The target, a prevent-host-death protein from Propionibacteriales: MTNGTLSYDSVAEARANFKDLSVAASEGRPARYMREGKSVAVVDLDRLVRTVALLHPAKAEVFHEDDAVGLAIPELGLAVEGDTLDDAVVDMVEALRDYAQDWVDHLRTASNHSDNWGVVQIIEGSDDAYLTKWILGQVS

The starting design, a 65-residue minibinder: MLTRMEKIYYEWKDRFEKLIEKFKDDPEIKKYLLEERDKLKKSRESGKPRYILNFYNVEDYPFKR

The site combined an exposed strand edge (target G77 to E81), the neighbouring sheet surface (target E61, F63 and E65), a helix carrying target Y99, and a loop (target H106 to H113). All structures here are computed models, and the binding outcomes are predictions drawn from them, not measurements.

At the start, binder Y51 and L53 paired backbone to backbone with target A79 and G77. The binder's first helix laid R4, M5 and I8 on the sheet, while its C-terminal loop, from N54 onward, met target Y99 and the target loop. Below, residues belong to the binder unless marked as the target's.

## Mutant 1: D60E

D60E left predicted affinity about level with the starting design. In the C-terminal loop, D60 had hydrogen-bonded to target S111 and rested against it. Glutamate, with the same charge and one more methylene, kept the bond without the packing. The starting sequence remained the working design.

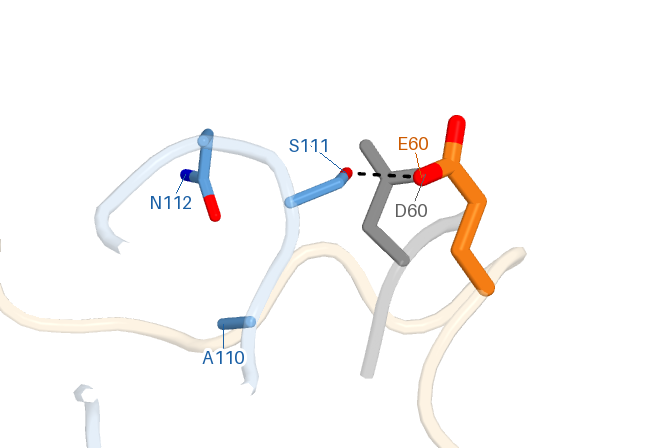
D60E, with the old side chain in gray, the new one in orange and target A110, S111 and N112 in blue. Only one of the repeated predictions is pictured each time, with dashes for its possible hydrogen bonds; some don't hold up in repeat predictions, and the text doesn't count them.

## Mutant 2: Y56K

One would expect Y56K to bind about as tightly as the working design. The loop tyrosine had hydrogen-bonded to target H106 and lain against target H106, L107 and A110, whereas lysine only grazed the target. Y61 picked up contacts with target H106 and L107, which may have compensated. The mutation was not kept.

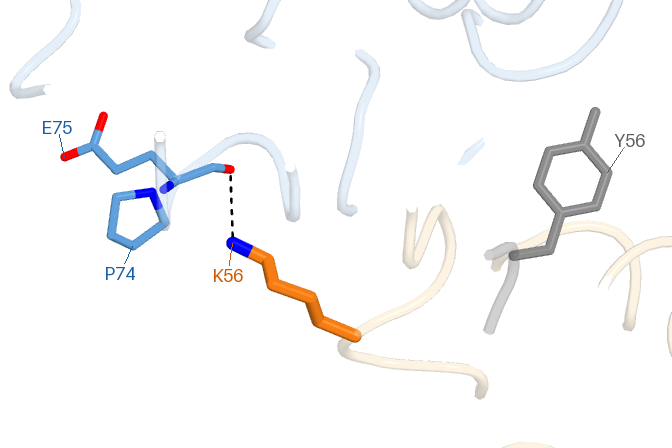
Y56K near target P74 and E75, with the old binder laid onto the new pose.

## Mutant 3: F55S

F55S was predicted to be roughly affinity-neutral. The backbone hydrogen bond from this loop position to target H113 disappeared, and serine found no lasting partner, while W12 gained packing against target L78 and A79. The phenyl ring seemed dispensable, but the working design stayed unchanged.

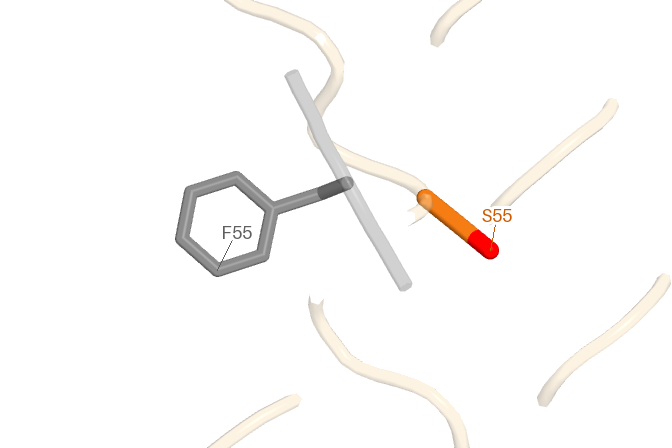
F55S, with the old binder superimposed on the new pose.

## Mutant 4: F55L

F55L gave near parity in predicted affinity. The backbone hydrogen bond moved from target H113 to target N112, K48 gained a salt bridge with target D87, and Y56 came off target A110. These shifts apparently balanced out, and leucine was not adopted.

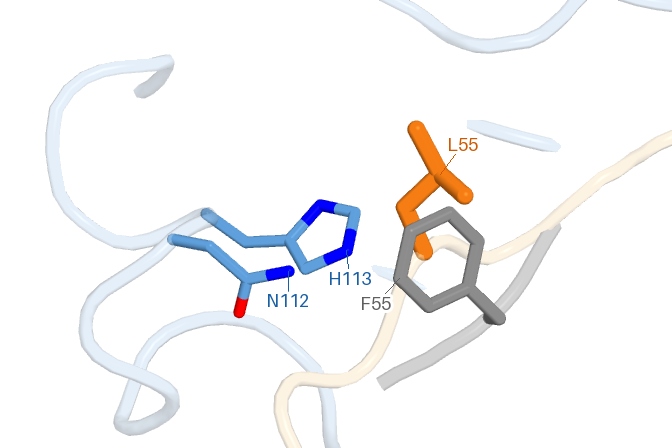
F55L beside target N112 and H113.

## Mutant 5: N54Y/Y56D/D60E

N54Y/Y56D/D60E would be expected to bind far more tightly, and it became the working design. Just past the binder's strand, N54 had touched only target Y99. Y54 nestled among target Y99, D102, L107 and H113, hydrogen-bonded to target D102, and made backbone bonds to target N112 and H113. D56 gave up the old tyrosine's contacts, and E60 had no steady partner.

Y54 looks the likeliest contributor, since its ring can span the gap between target helix and loop while its hydroxyl meets a carboxylate. D60E alone had been neutral, but neither of the other mutations was isolated, so the credit stays with the combination.

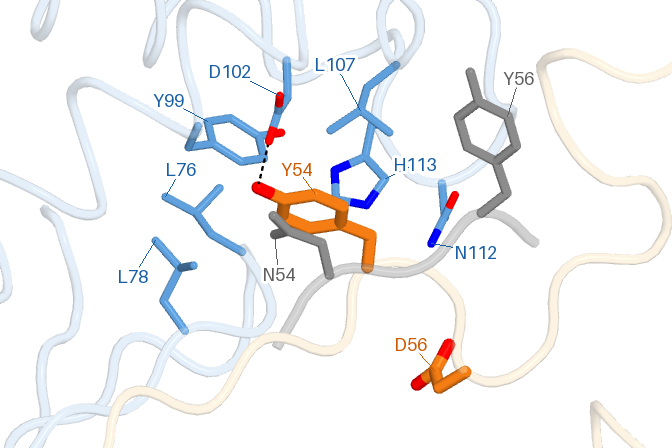
N54Y and Y56D, with target residues including Y99, D102, L107 and H113.

## Mutant 6: F63Y

F63Y was classed as strongly affinity-reducing in the prediction and was dropped. Near the binder's C-terminus, F63 had leaned on target H106, which tyrosine scarcely reached. Y54 also lost its backbone bond to target N112. The added hydroxyl may have repositioned the tail, though such modest changes hardly explain so large an effect.

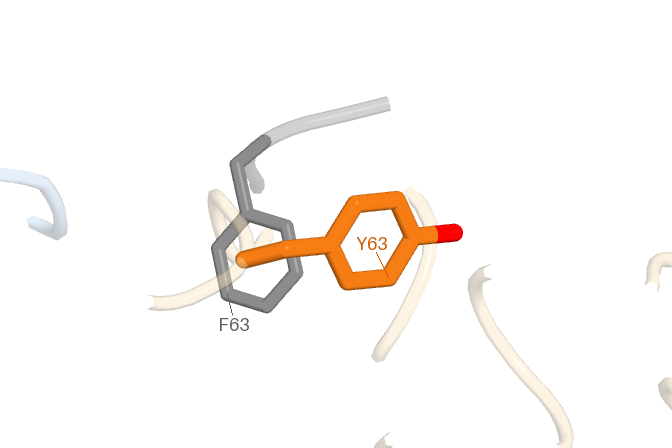
Binder F63Y, with the old binder overlaid on the new pose.

## Mutant 7: F55H

F55H brought a gain in predicted affinity and was carried forward. In this background F55 had rested on target L107 and A110, yet histidine made no steady target contact. The benefit was probably indirect: Y32 in the second helix gained a hydrogen bond to target H106, Y54 reached target L78, and I8 returned to target A79. Serine and leucine had been tried in a different background, so they are not direct comparisons.

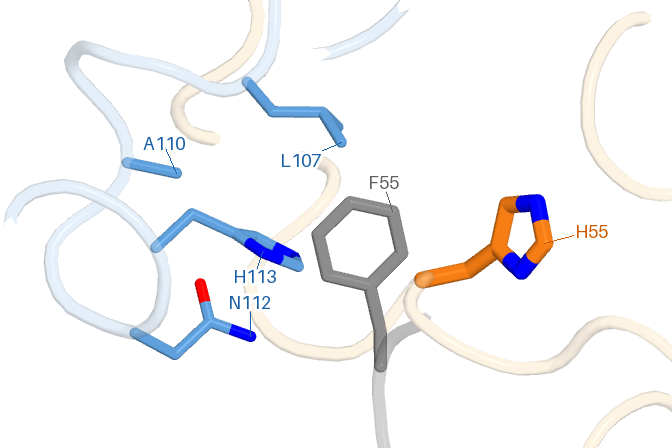
F55H with target L107, A110, N112 and H113.

## Mutant 8: D56I

One would expect much weaker binding from D56I than from the new working design, so it was set aside. D56 had made a backbone hydrogen bond to target N112, while isoleucine merely brushed the target loop. N57 came off target N112, and Y32 lost its bond to target H106. A branched, hydrophobic residue may have suited this arrangement of the loop poorly.

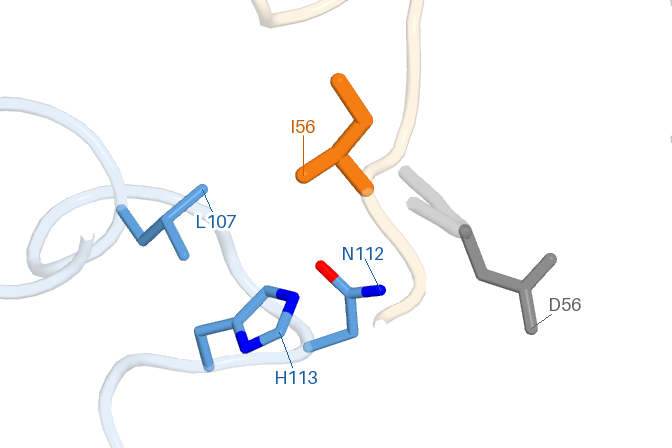
D56I with target L107, N112 and H113.

## Mutant 9: R4Q/R50M/D56G

R4Q/R50M/D56G was computed to be strongly affinity-reducing and was not kept. Q4 still touched target F63, but lacked arginine's salt bridge to target E61 and the backbone bond to target E65. On the strand, M50 lay against target V80, D91 and E94 but could not replace R50's salt bridges to target E94 and D98. G56 lost the backbone bond to target N112.

Removing two positive charges opposite an acidic surface is a plausible cause, as is a floppier loop, but the three effects cannot be separated.

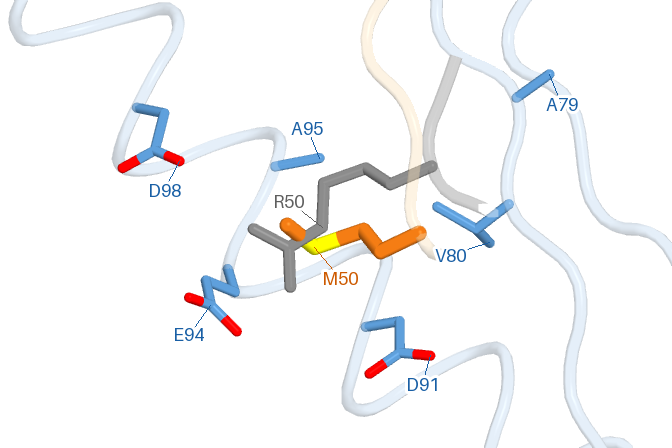
R50M with target residues including V80, D91, E94 and D98.

## Mutant 10: Y61I

Y61I caused a large loss of predicted affinity and was discarded. This loop tyrosine had covered target H106, L107 and A110, the patch originally held by Y56. Isoleucine held none of them, suggesting that it lacked the reach and flat face of the ring.

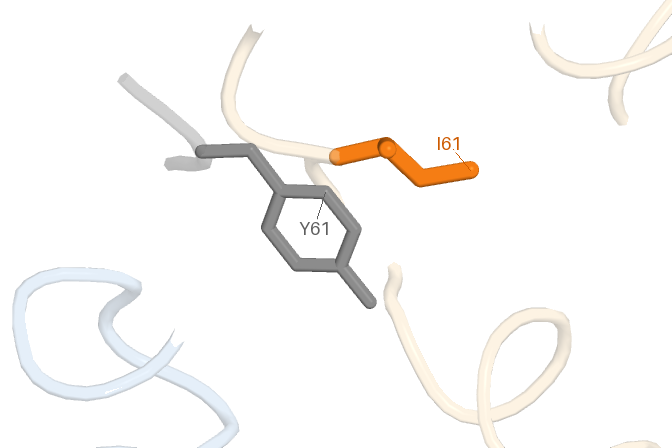
Y61I, with the old binder laid onto the new pose.

## Mutant 11: P62D

P62D would be expected to bind far more weakly, so proline stayed. P62 had sat against target H106, while aspartate made no persistent contact. Proline also restricts the backbone and may have held the tail in shape. New contacts elsewhere, including a hydrogen bond from N57 to target N112, apparently did not compensate.

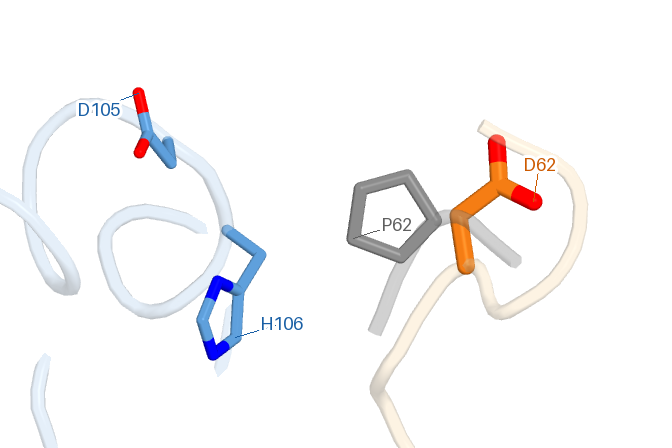
P62D near target D105 and H106.

## Mutant 12: R50P/Y54R/E60Y

The prediction classed R50P/Y54R/E60Y as strongly affinity-reducing, and it was rejected. The binder could not be placed reliably, so its new contacts are unknown. The mutations removed the side chains behind R50's salt bridges, Y54's aromatic packing and E60's hydrogen bonding to target S111. Proline also tends to disrupt strands, but any of the three could have contributed.

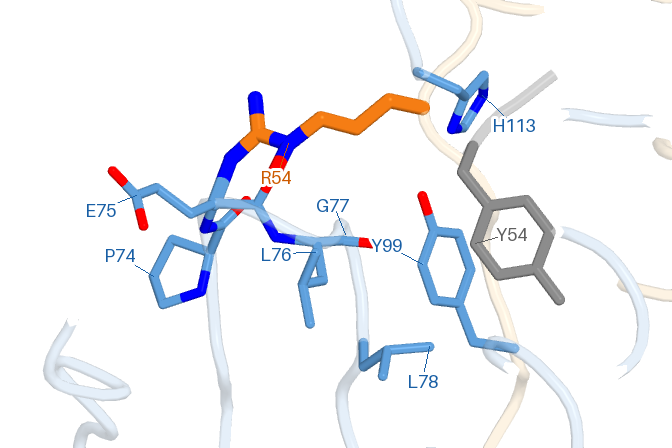
Y54R with target residues including L78, Y99 and H113.

## Mutant 13: N57G

N57G led to a steep fall in predicted affinity and was not retained. N57 had hydrogen-bonded to target S111 and pressed against target N112, whereas glycine only skimmed that loop. Y61 also left target L107, and Y32 lost its bond to target H106, consistent with a wider loosening of this end of the interface.

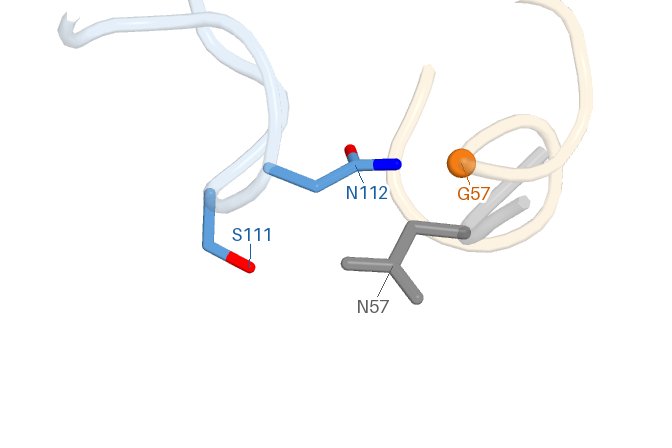
N57G beside target S111 and N112.

## Mutant 14: R4Y

One would expect R4Y to bind much more weakly, and the working design kept its arginine. Tyrosine preserved the helix's contact with target F63 and backbone bond to target E65, but the salt bridge to target E61 went, as did D56's backbone bond to target N112. Glutamine had lost the same bridge, so charge probably mattered here beyond packing alone.

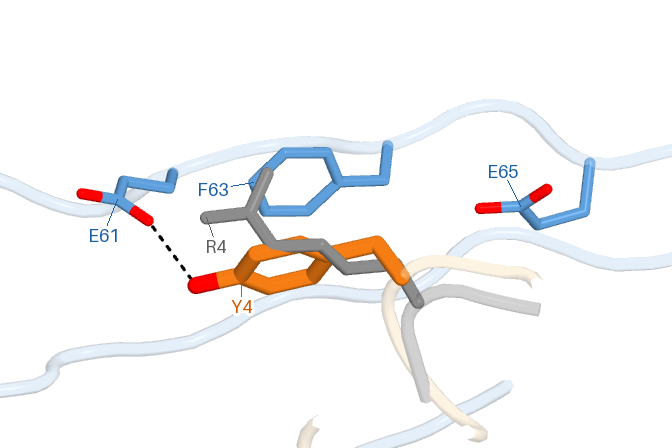
R4Y with target E61, F63 and E65.

## Mutant 15: Y51V

Y51V was modelled as affinity-reducing and was passed over. Valine suits strands and kept the backbone pairing with target A79, but lost the ring's packing against it. W12 also came off target L78 and A79, and E36 ended up near the like-charged target D102. Strand pairing alone seemed unable to stand in for the larger side chain.

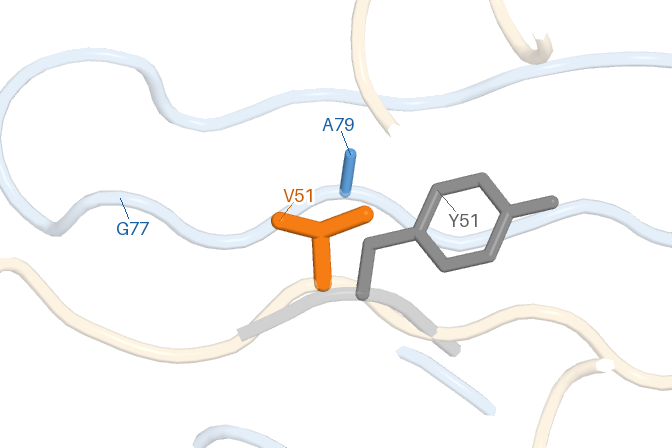
Y51V beside target G77 and A79.

## Mutant 16: F16Y

F16Y raised predicted affinity and joined the working design. Neither residue at this first-helix position made steady contact with the target. I52 lost packing against target L78, D56 lost its backbone bond to target N112, and Y54 lost packing against target D102 while keeping the hydrogen bond. The contacts do not explain the gain.

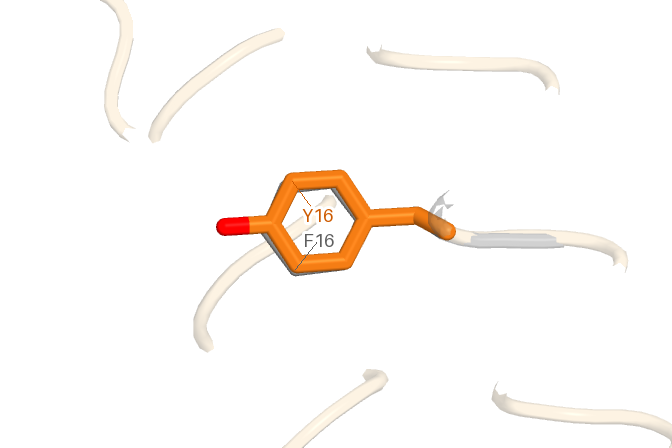
F16Y in the binder.

## Mutant 17: P49K/E60D/F63T

Far weaker binding would be expected of P49K/E60D/F63T, which was not adopted. Just before the strand, K49 kept the backbone pairing with target E81 and added a salt bridge to it. The shorter D60 still bonded to the backbone of target S111 but lost its other contacts with that serine. Neither F63 nor T63 of the binder held the target steadily.

Y61 also came away from target H106 and L107, and Y32 lost its bond to target H106. These losses may have outweighed the new bridge, though no single mutation can be blamed.

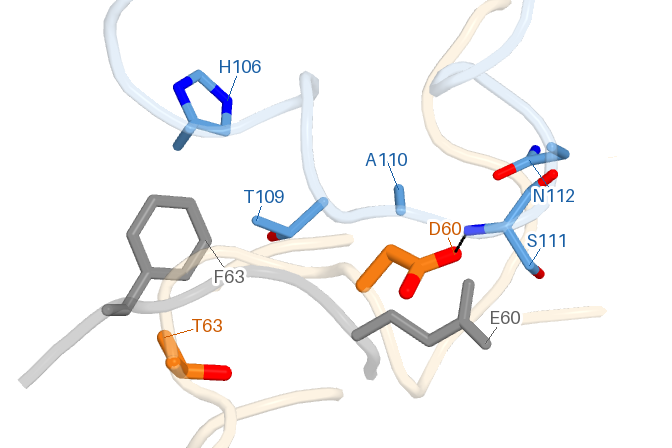
Binder E60D and F63T with target H106, T109, A110, S111 and N112.

## Mutant 18: M5H

M5H was predicted to be strongly affinity-reducing, so methionine stayed. From the first helix, M5 had contacted target F63, G70, A79, V80 and E81. The mutant gave no trustworthy binding geometry to inspect, but a rigid, polar ring is plausibly a poor substitute for a flexible, hydrophobic chain on this largely nonpolar patch.

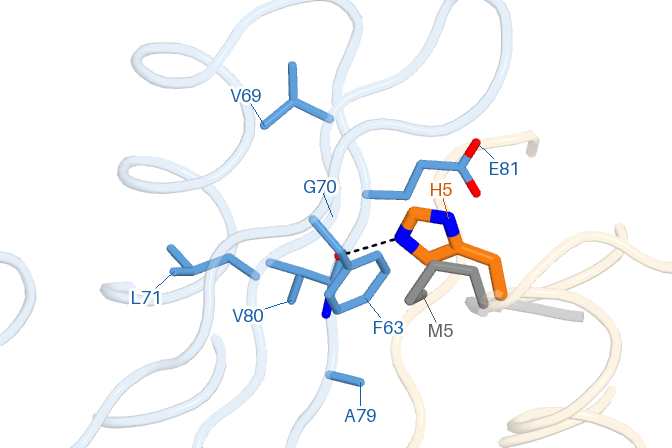
M5H with target residues including F63, G70, A79, V80 and E81.

## The resulting design

The best design carried F16Y/N54Y/F55H/Y56D/D60E. Its interface was modelled with confidence, and it was predicted to bind far better than the start.

Its sequence: MLTRMEKIYYEWKDRYEKLIEKFKDDPEIKKYLLEERDKLKKSRESGKPRYILYHDNVEEYPFKR

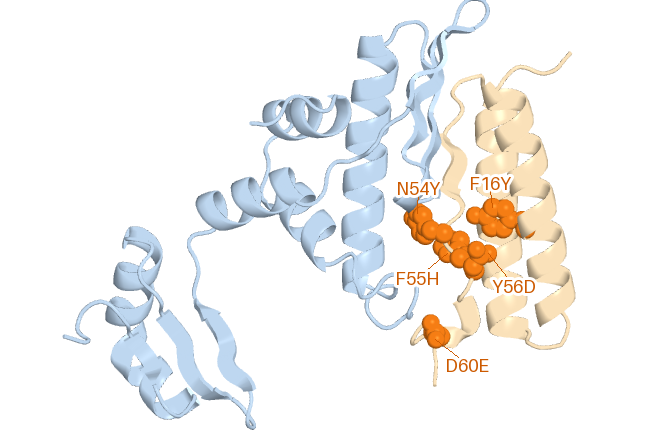
The whole final complex, with the target in pale blue, the binder in pale orange and side chains that differ from the start as orange spheres.

On the target's sheet, the predictions favor backbone pairing from P49, Y51 and L53 to target E81, A79 and G77, covered by hydrophobic M5, I8 and W12 and the Y51 ring. They favor positive side chains on either side, with R4 facing target E61 and R50 facing target E94 and D98.

At the target's helix and loop, they favor a tyrosine at 54 that both packs and bonds to target D102, polar N57 and E60 at target S111, and Y61 and P62 against target H106. H55 and Y16 were preferred without steady contacts of their own.

The predictions argue against neutralizing the arginines, putting a polar ring at 5, or swapping the tyrosines at 51 and 61 for smaller branched residues. In the binder's loop, they disfavor isoleucine at 56, glycine at 57, aspartate at 62 and tyrosine at 63.